# Fitting a nanobody to ribosomal protein uL29

How does a binder grip a surface where positive charges and greasy side chains lie side by side? Charged groups give up water when buried and need partners in return, while hydrocarbon needs close-fitting cover. Large ribosomal subunit protein uL29 from Planctomycetota poses this problem on a mostly helical site, with arginines and lysines scattered among leucines, isoleucines and a phenylalanine.

Target sequence: MKARELREMSTEQLEALLRETSEALFRLRIQKQTERLASPMEPRMKRRLIARIKTILNERARAEAQKQGA

Starting nanobody: EVQLQESGGGLVQAGGSLRLSCAASGRTSSSEAIGWFRQAPGKEREFVAEIEWDGGYTYYADSVKGRFTISRDNAKNTVYLQMNSLKPEDTAVYYCAADDADTAEYKYWGQGTQVTVSS

A model of the two together, with the target as the first chain:
């Protein structure tokens, strides 16, 4: 999912997607303990999505803090 | 290259509590999650609990939900496993492990600490 698409989502939607993606990574970690992953690129794609979501959430938090401090 | 050292294991009576600690050092930024696993004699190593360094999401095996709590102190690079309402079947060597963020594999392991729950 591209950063542009993520920026159109509400903070609540981004937080839900973050939780879902983090859980998917957890499941991959446990799966690798008992079997091989079908796609070695899958963890990397999920990590990139998490990083993009966190970047957007941090930007929104900083912008909100500046408005309240004005 | 994450180095892990467990502590806090011991002998405890059923129904009792024990707190395990896992001190992490080295390049901890190469890890996204730290977890606890356990291995009883004659059994395969099994997942117990996991916490993410960033964000603090936690996950638990069904057998320990409601009894065990994983937590972290990022200033000390330390993860804790609070074990309450212990049962004899919780007896095992408990291992702290850290993933390799690039592969999502639990790659770095401590030496283990023995927990023994007497009936």
């Amino acid at each position: 999912m591209k950063a542009r698409e993520l920026r159109e989502m509400s903070t609540e939607q981004l937080e839900a997607l973050l939780r879902e993606t983090s859980e998917a990574l957890f499941r991959l970690r446990i799966q690798k303990q008992t079997e091989r992953l079908a796609s070695p690129m899958e963890p990397r794609m999920k990590r990139r999505l998490i990083a993009r979501i966190k970047t957007i959430l941090n930007e929104r938090a900083r912008a909100e803090a500046q408005k309240q401090g004005a | 290259e994450v180095q892990l050292q467990e502590s806090g294991g011991g002998l405890v009576q059923a129904g009792g509590s024990l707190r395990l600690s896992c001190a992490a050092s080295g390049r901890t930024s190469s890890s996204e999650a730290i977890g606890w696993f356990r291995q009883a004699p004659g059994k395969e190593r099994e997942f117990v609990a996991e916490i993410e360094w960033d964000g603090g999401y936690t996950y638990y095996a069904d057998s320990v939900k409601g009894r065990f709590t994983i937590s972290r102190d990022n200033a000390k690079n330390t993860v804790y496993l609070q074990m309450n309402s212990l049962k004899p079947e919780d007896t095992a060597v408990y291992y702290c492990a850290a993933d390799d963020a690039d592969t999502a594999e639990y790659k770095y392991w401590g030496q283990g600490t023995q927990v023994t729950v007497s009936s």

All structures here are generated by modelling, and the effects on binding are predicted from them, not measured. Residues are numbered sequentially along each chain, not by an antibody scheme. Each mutant is built from and compared with the reference, the best design so far.

At the start, the binder's E32, E50 and D99 form salt bridges with target R29, and its F47 and Y59 lie against target F26.

## Y106K

What happens when the binder's Y106, in CDR3, becomes lysine? The modelled interaction gets weaker, and the swap is dropped. The tyrosine rests against target R29, whereas the mutant cannot be placed reliably. Lysine probably suffers by replacing a flat ring with a positive charge near an arginine.

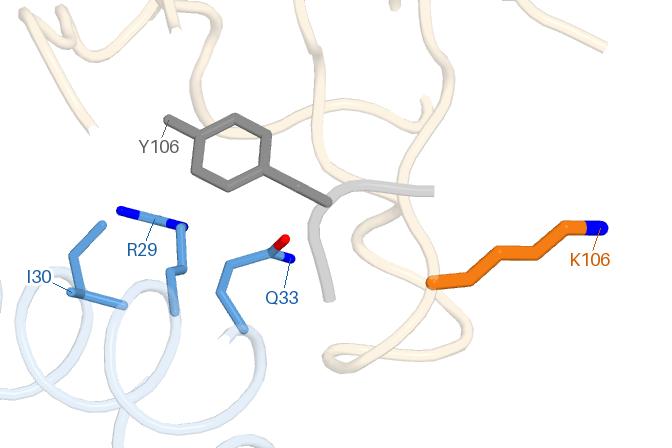
Y106K laid onto the earlier design's pose near target R29, I30 and Q33, with the old side chain gray, the new one orange and target residues blue. These views use one predicted model apiece and draw its polar contacts as dashes; the description keeps to bonds found in a majority of the models.

## G55I/D99N

How does the binder fare with G55I in CDR2 and D99N in CDR3? The pair is predicted to improve binding and becomes the reference. G55 has no steady contact, but I55 reaches target L18 and K54, plausibly covering exposed hydrocarbon. N99 stays against target R29 without the aspartate's salt bridge, and binder E52 gains a bridge to that arginine. This mutant alone cannot divide the credit.

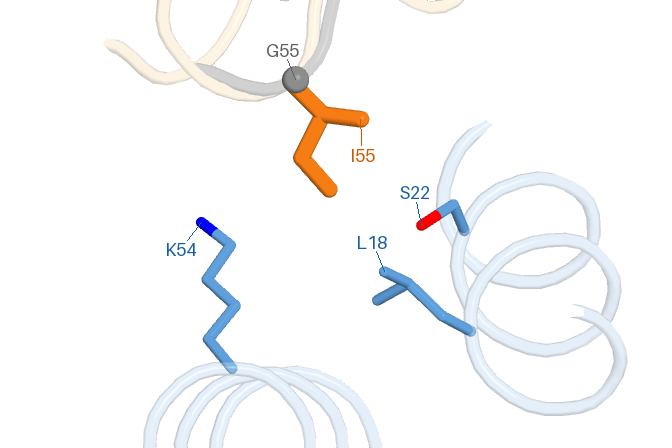
G55I with target L18, S22 and K54.

## Y57V/N99E

What comes of pairing Y57V in CDR2 with N99E in CDR3? The modelled interaction gets much weaker, so neither is kept. In the reference, Y57 covers target L18, R19 and S22, and N99 touches target R29. The mutant has no dependable pose. Valine may be too short, or glutamate too long and charged, and either could be responsible.

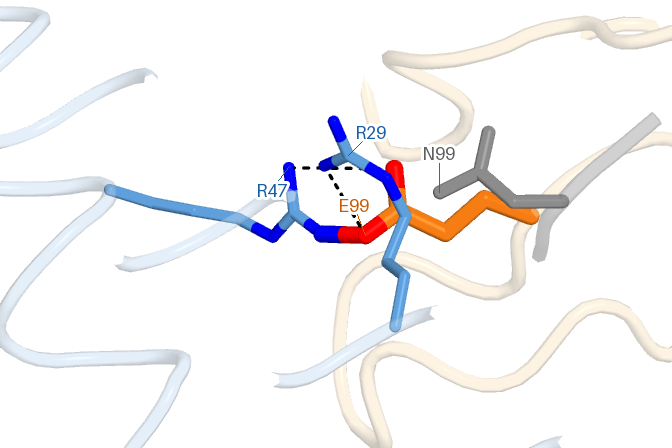
N99E with target R29 and R47.

## Y59W/A104T

What do Y59W in CDR2 and A104T in CDR3 do together? They strengthen the modelled interaction, and both carry forward. W59 gives up the tyrosine's hydrogen bond to the backbone of target E23 and spreads over S22, E23 and F26. A104 touches target R29 and P43, whereas T104 fits against L28 and R29 and hydrogen-bonds to R47. Threonine's methyl and hydroxyl seem suited to this mixed spot, though the swaps are not separated here.

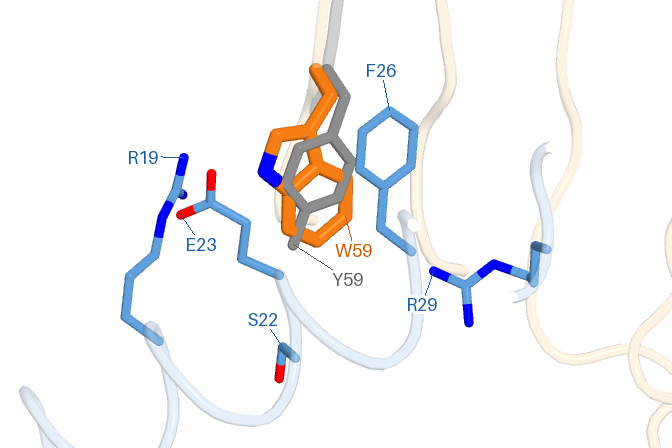
Y59W with target R19, S22, E23, F26 and R29.

## T104S

Can serine stand in for the binder's T104? The swap is predicted to impair binding, so threonine stays. Serine retains the hydrogen bond to target R47 but loses the contacts with L28 and R29. Binder A33 and Y106 also slip from target R29 and I30, respectively. The missing methyl group apparently helps seat the loop.

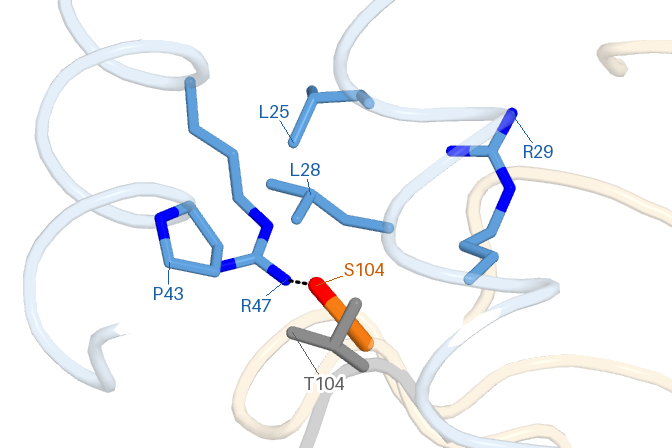
T104S with target L25, L28, R29, P43 and R47.

## T58V/N99Q

What is the effect of T58V in CDR2 together with N99Q in CDR3? Predicted binding falls sharply, and the reference stands. Binder T58 only grazes target R19, N99 lies against target R29, and the mutant's position is uncertain. Glutamine's extra methylene could misplace the amide, but valine's loss of a hydroxyl could also matter.

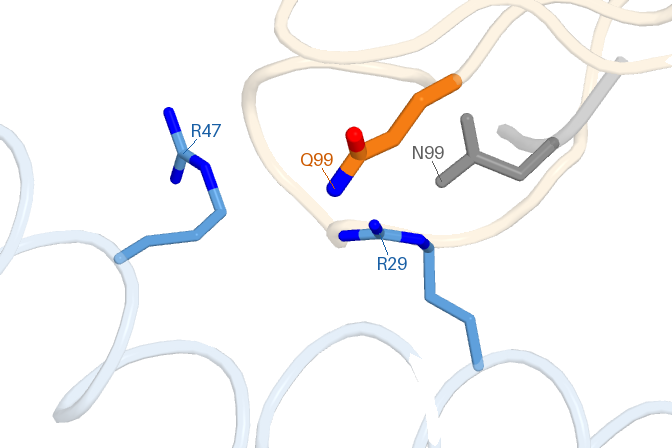
N99Q with target R29 and R47.

## N99W

How does tryptophan do at the binder's position 99? The modelled interaction weakens, and asparagine remains. W99 keeps the contact with target R29 and reaches K32, to which binder T104 now hydrogen-bonds. However, T104 leaves target L28, binder A101 loses its backbone hydrogen bond to target R47, and binder E52 loses its bridge to R29. The bulky ring seems to gain contacts by disturbing its neighbours.

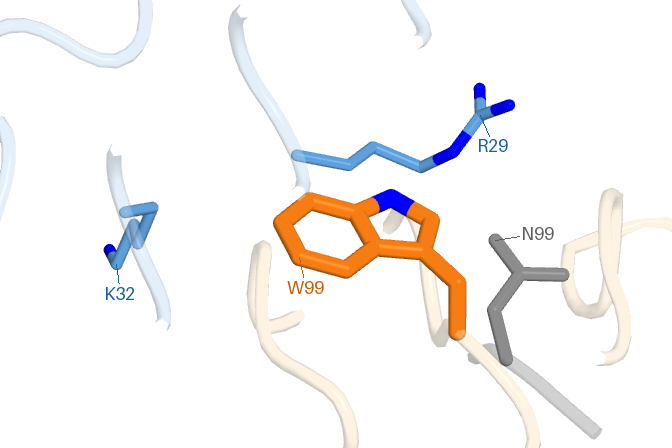
N99W with target R29 and K32.

## N99D

What if the binder's position 99 returns to aspartate? This is predicted to impair binding and is not adopted. The salt bridge to target R29 comes back, but binder T104 loses touch with target L28. With binder E32, E50 and E52 already serving R29, another acid may crowd like charges together. In this background, the small neutral amide is favored.

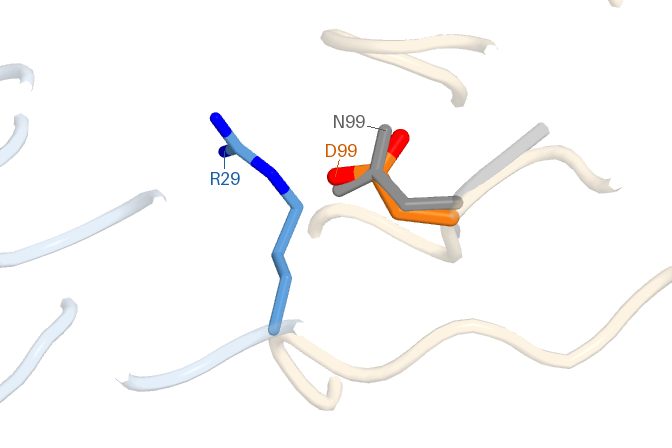
N99D with target R29.

## E52D/I55D

What follows from putting two aspartates into CDR2, E52D/I55D? The modelled interaction becomes far weaker, and both are discarded. In the reference, E52 bridges to target R29 and I55 covers target L18 and K54. The mutant finds no convincing placement. A carboxylate beside a leucine, next to the binder's own D54, is a plausible cause, although shortening residue 52 may contribute.

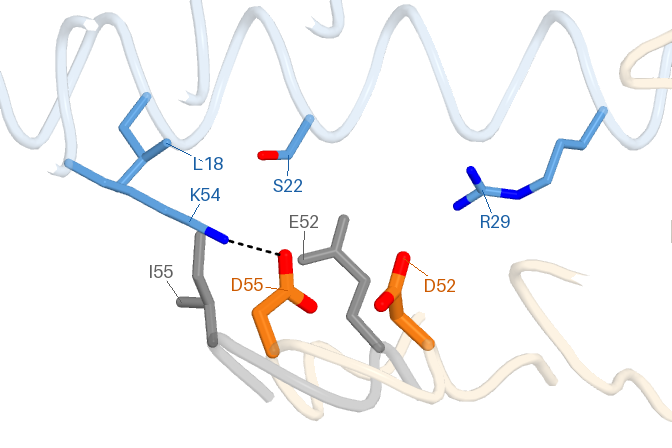
I55D and E52D with target L18, S22, R29 and K54.

## E105Q

What does exchanging acid for amide at the binder's E105, in CDR3, do? Binding is predicted to improve, making this the new reference. The glutamate only brushes target Q31, while glutamine hydrogen-bonds to the backbone of target L28. An amide can donate to a backbone carbonyl as a carboxylate cannot, which may explain the gain. Binder framework residue E44 also picks up a salt bridge with target K32.

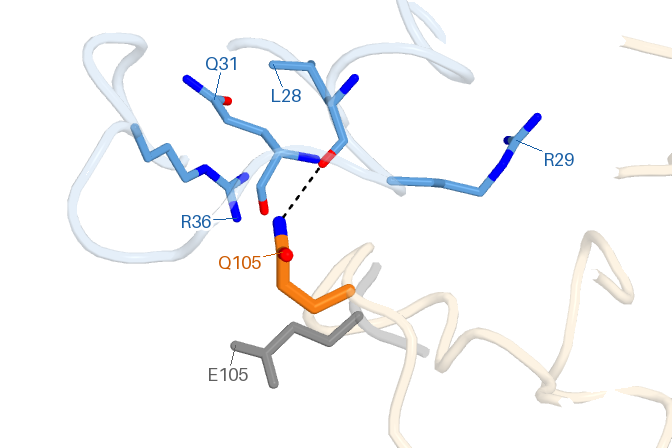
E105Q with target L28, R29, Q31 and R36.

## Y57R

How does arginine compare with the binder's Y57? It makes the modelled interaction much weaker, so tyrosine stays. The ring spans target L18, R19 and S22, but arginine touches only R19, a like charge. Binder W59 loses its own contact with R19, and a new hydrogen bond from binder Q105 to the backbone of target Q31 does not compensate. This stretch of helix appears to favor broad, uncharged cover.

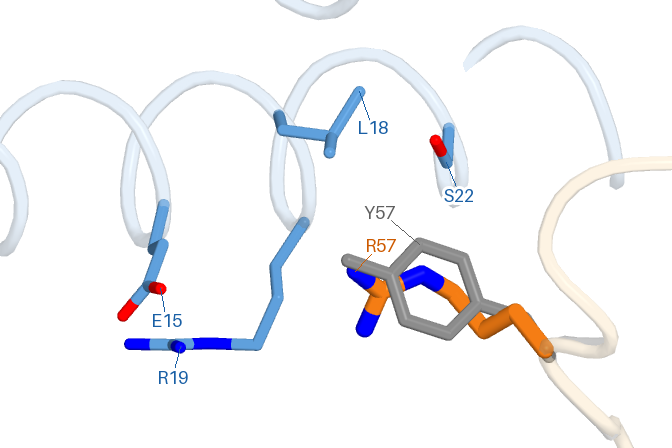
Y57R with target E15, L18, R19 and S22.

## E52L

What happens when the binder's E52 becomes leucine? Predicted binding is about the same, and the reference is retained. The salt bridge to target R29 disappears, and leucine only skims S22 and R29. The bridge looks dispensable, perhaps because binder E32 and E50 still partner the arginine. That casts more suspicion on I55D in the earlier pair, without isolating it.

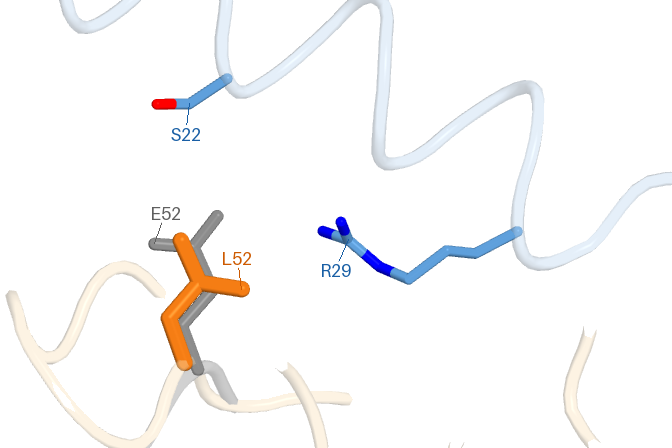
E52L with target S22 and R29.

## D54S

And if the binder's D54, in CDR2, becomes serine? The modelled interaction hardly changes, so the swap is not taken up. The salt bridge with target K54 gives way to hydrogen bonds from the serine's side chain and backbone, while binder E52 loses its bridge to target R29. A neutral polar partner seems to serve this lysine about as well as an acid.

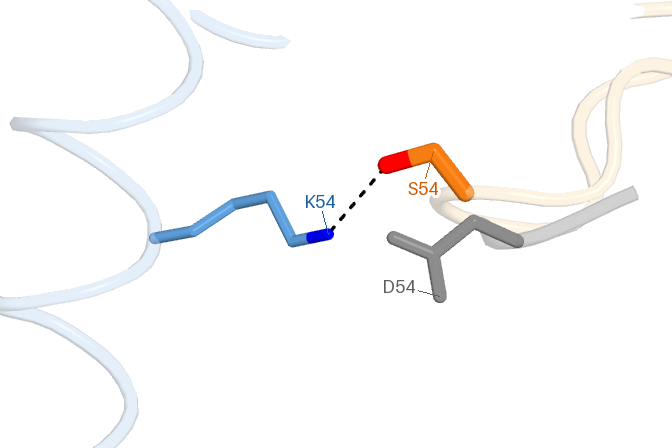
D54S with target K54.

## W59Y

What does restoring tyrosine at the binder's position 59 do? It leaves predicted binding essentially level, and tryptophan stays. W59 now touches target R19, S22, E23 and F26. Tyrosine covers E23 and F26 and hydrogen-bonds to the backbone of S22 and E23, apparently a fair trade. This suggests that A104T supplied the earlier shared gain, although the background has since changed.

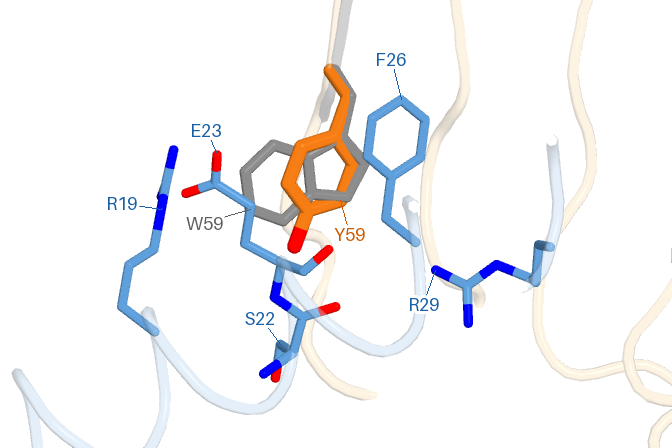
W59Y with target R19, S22, E23, F26 and R29.

## W59A

What about alanine in place of the binder's W59? A large loss of binding is predicted, and the swap is set aside. A methyl group cannot span the target surface from R19 to F26, and the mutant has no trustworthy pose. Since tyrosine and tryptophan both serve, a large ring is probably what matters.

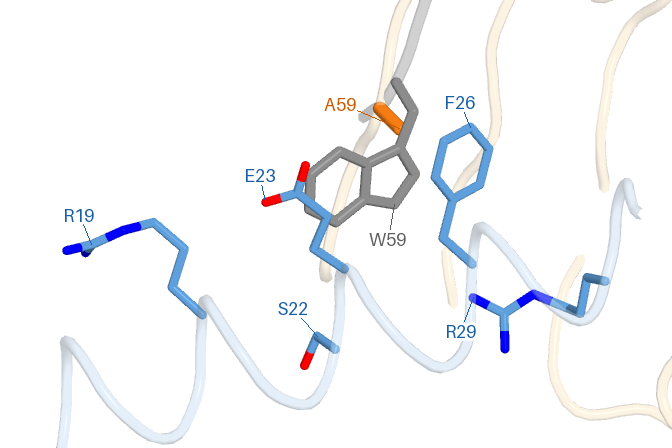
W59A with target R19, S22, E23, F26 and R29.

## Y106L

Can leucine take over from the binder's Y106? The modelled interaction weakens greatly, so tyrosine is kept. In the reference it lies against target R29 and I30, while the mutant's placement is unresolved. Taken with the lysine result, this suggests that neither length nor greasiness replaces a flat aromatic face beside the arginine.

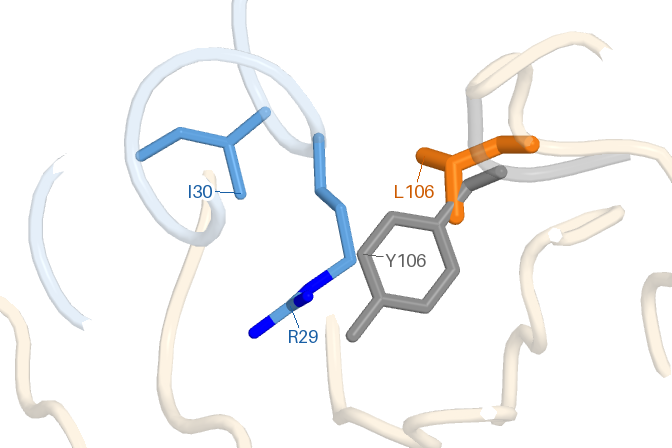
Y106L laid onto the earlier design's pose near target R29 and I30.

## W53L

What results from changing the binder's W53, in CDR2, to leucine? The swap is predicted to improve binding and enters the reference. Neither side chain touches the target steadily, while binder E52 loses its bridge to target R29 and binder W59 its contact with target R19. The contacts do not explain the gain.

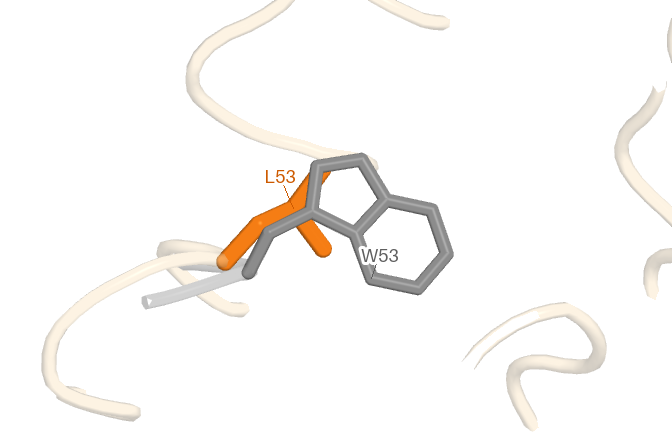
W53L, with no target residue close enough to be drawn.

## The resulting design

The best design carries W53L/G55I/Y59W/D99N/A104T/E105Q. Its modelled interaction is far stronger than the starting nanobody's, and its predicted interface is moderately confident.

Final sequence: EVQLQESGGGLVQAGGSLRLSCAASGRTSSSEAIGWFRQAPGKEREFVAEIELDIGYTWYADSVKGRFTISRDNAKNTVYLQMNSLKPEDTAVYYCAANDADTTQYKYWGQGTQVTVSS

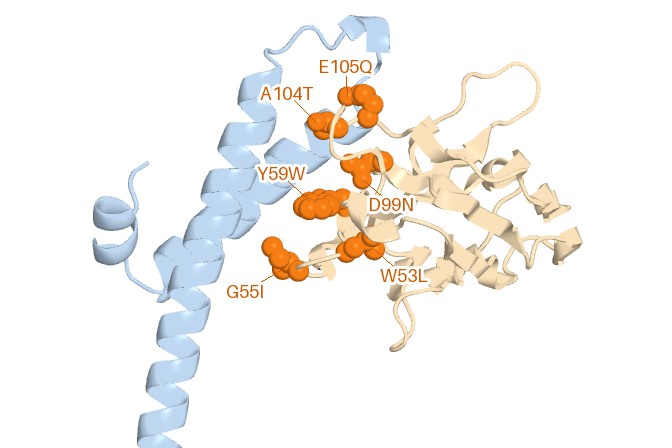
The whole final complex, with the target pale blue, the binder pale orange and side chains that differ from the start as orange spheres.

## What this target wants

The predictions center the interface on target R29, met by the binder's acidic E32 and E50 and surrounded by its A33, N99, T104 and Y106. They favor a small neutral amide at binder position 99, tyrosine at 106, and threonine at 104, which both touches target L28 and hydrogen-bonds to target R47. Glutamine is preferred to glutamate at 105.

Along the target helix from L18 to I30, the modelled binder supplies broad cover: I55, Y57, either tryptophan or tyrosine at 59, and framework F47. Binder positions 52 and 54 tolerate losing their charge, and leucine is favored over tryptophan at 53 for reasons that remain unclear.

The predictions argue against trimming the binder's side chains at 59 or 104, replacing its rings at 57 or 106, and putting bulk or an acid at 99. Despite the target's many positive charges, they favor close-fitting cover and well-placed hydrogen bonds over simply adding salt bridges.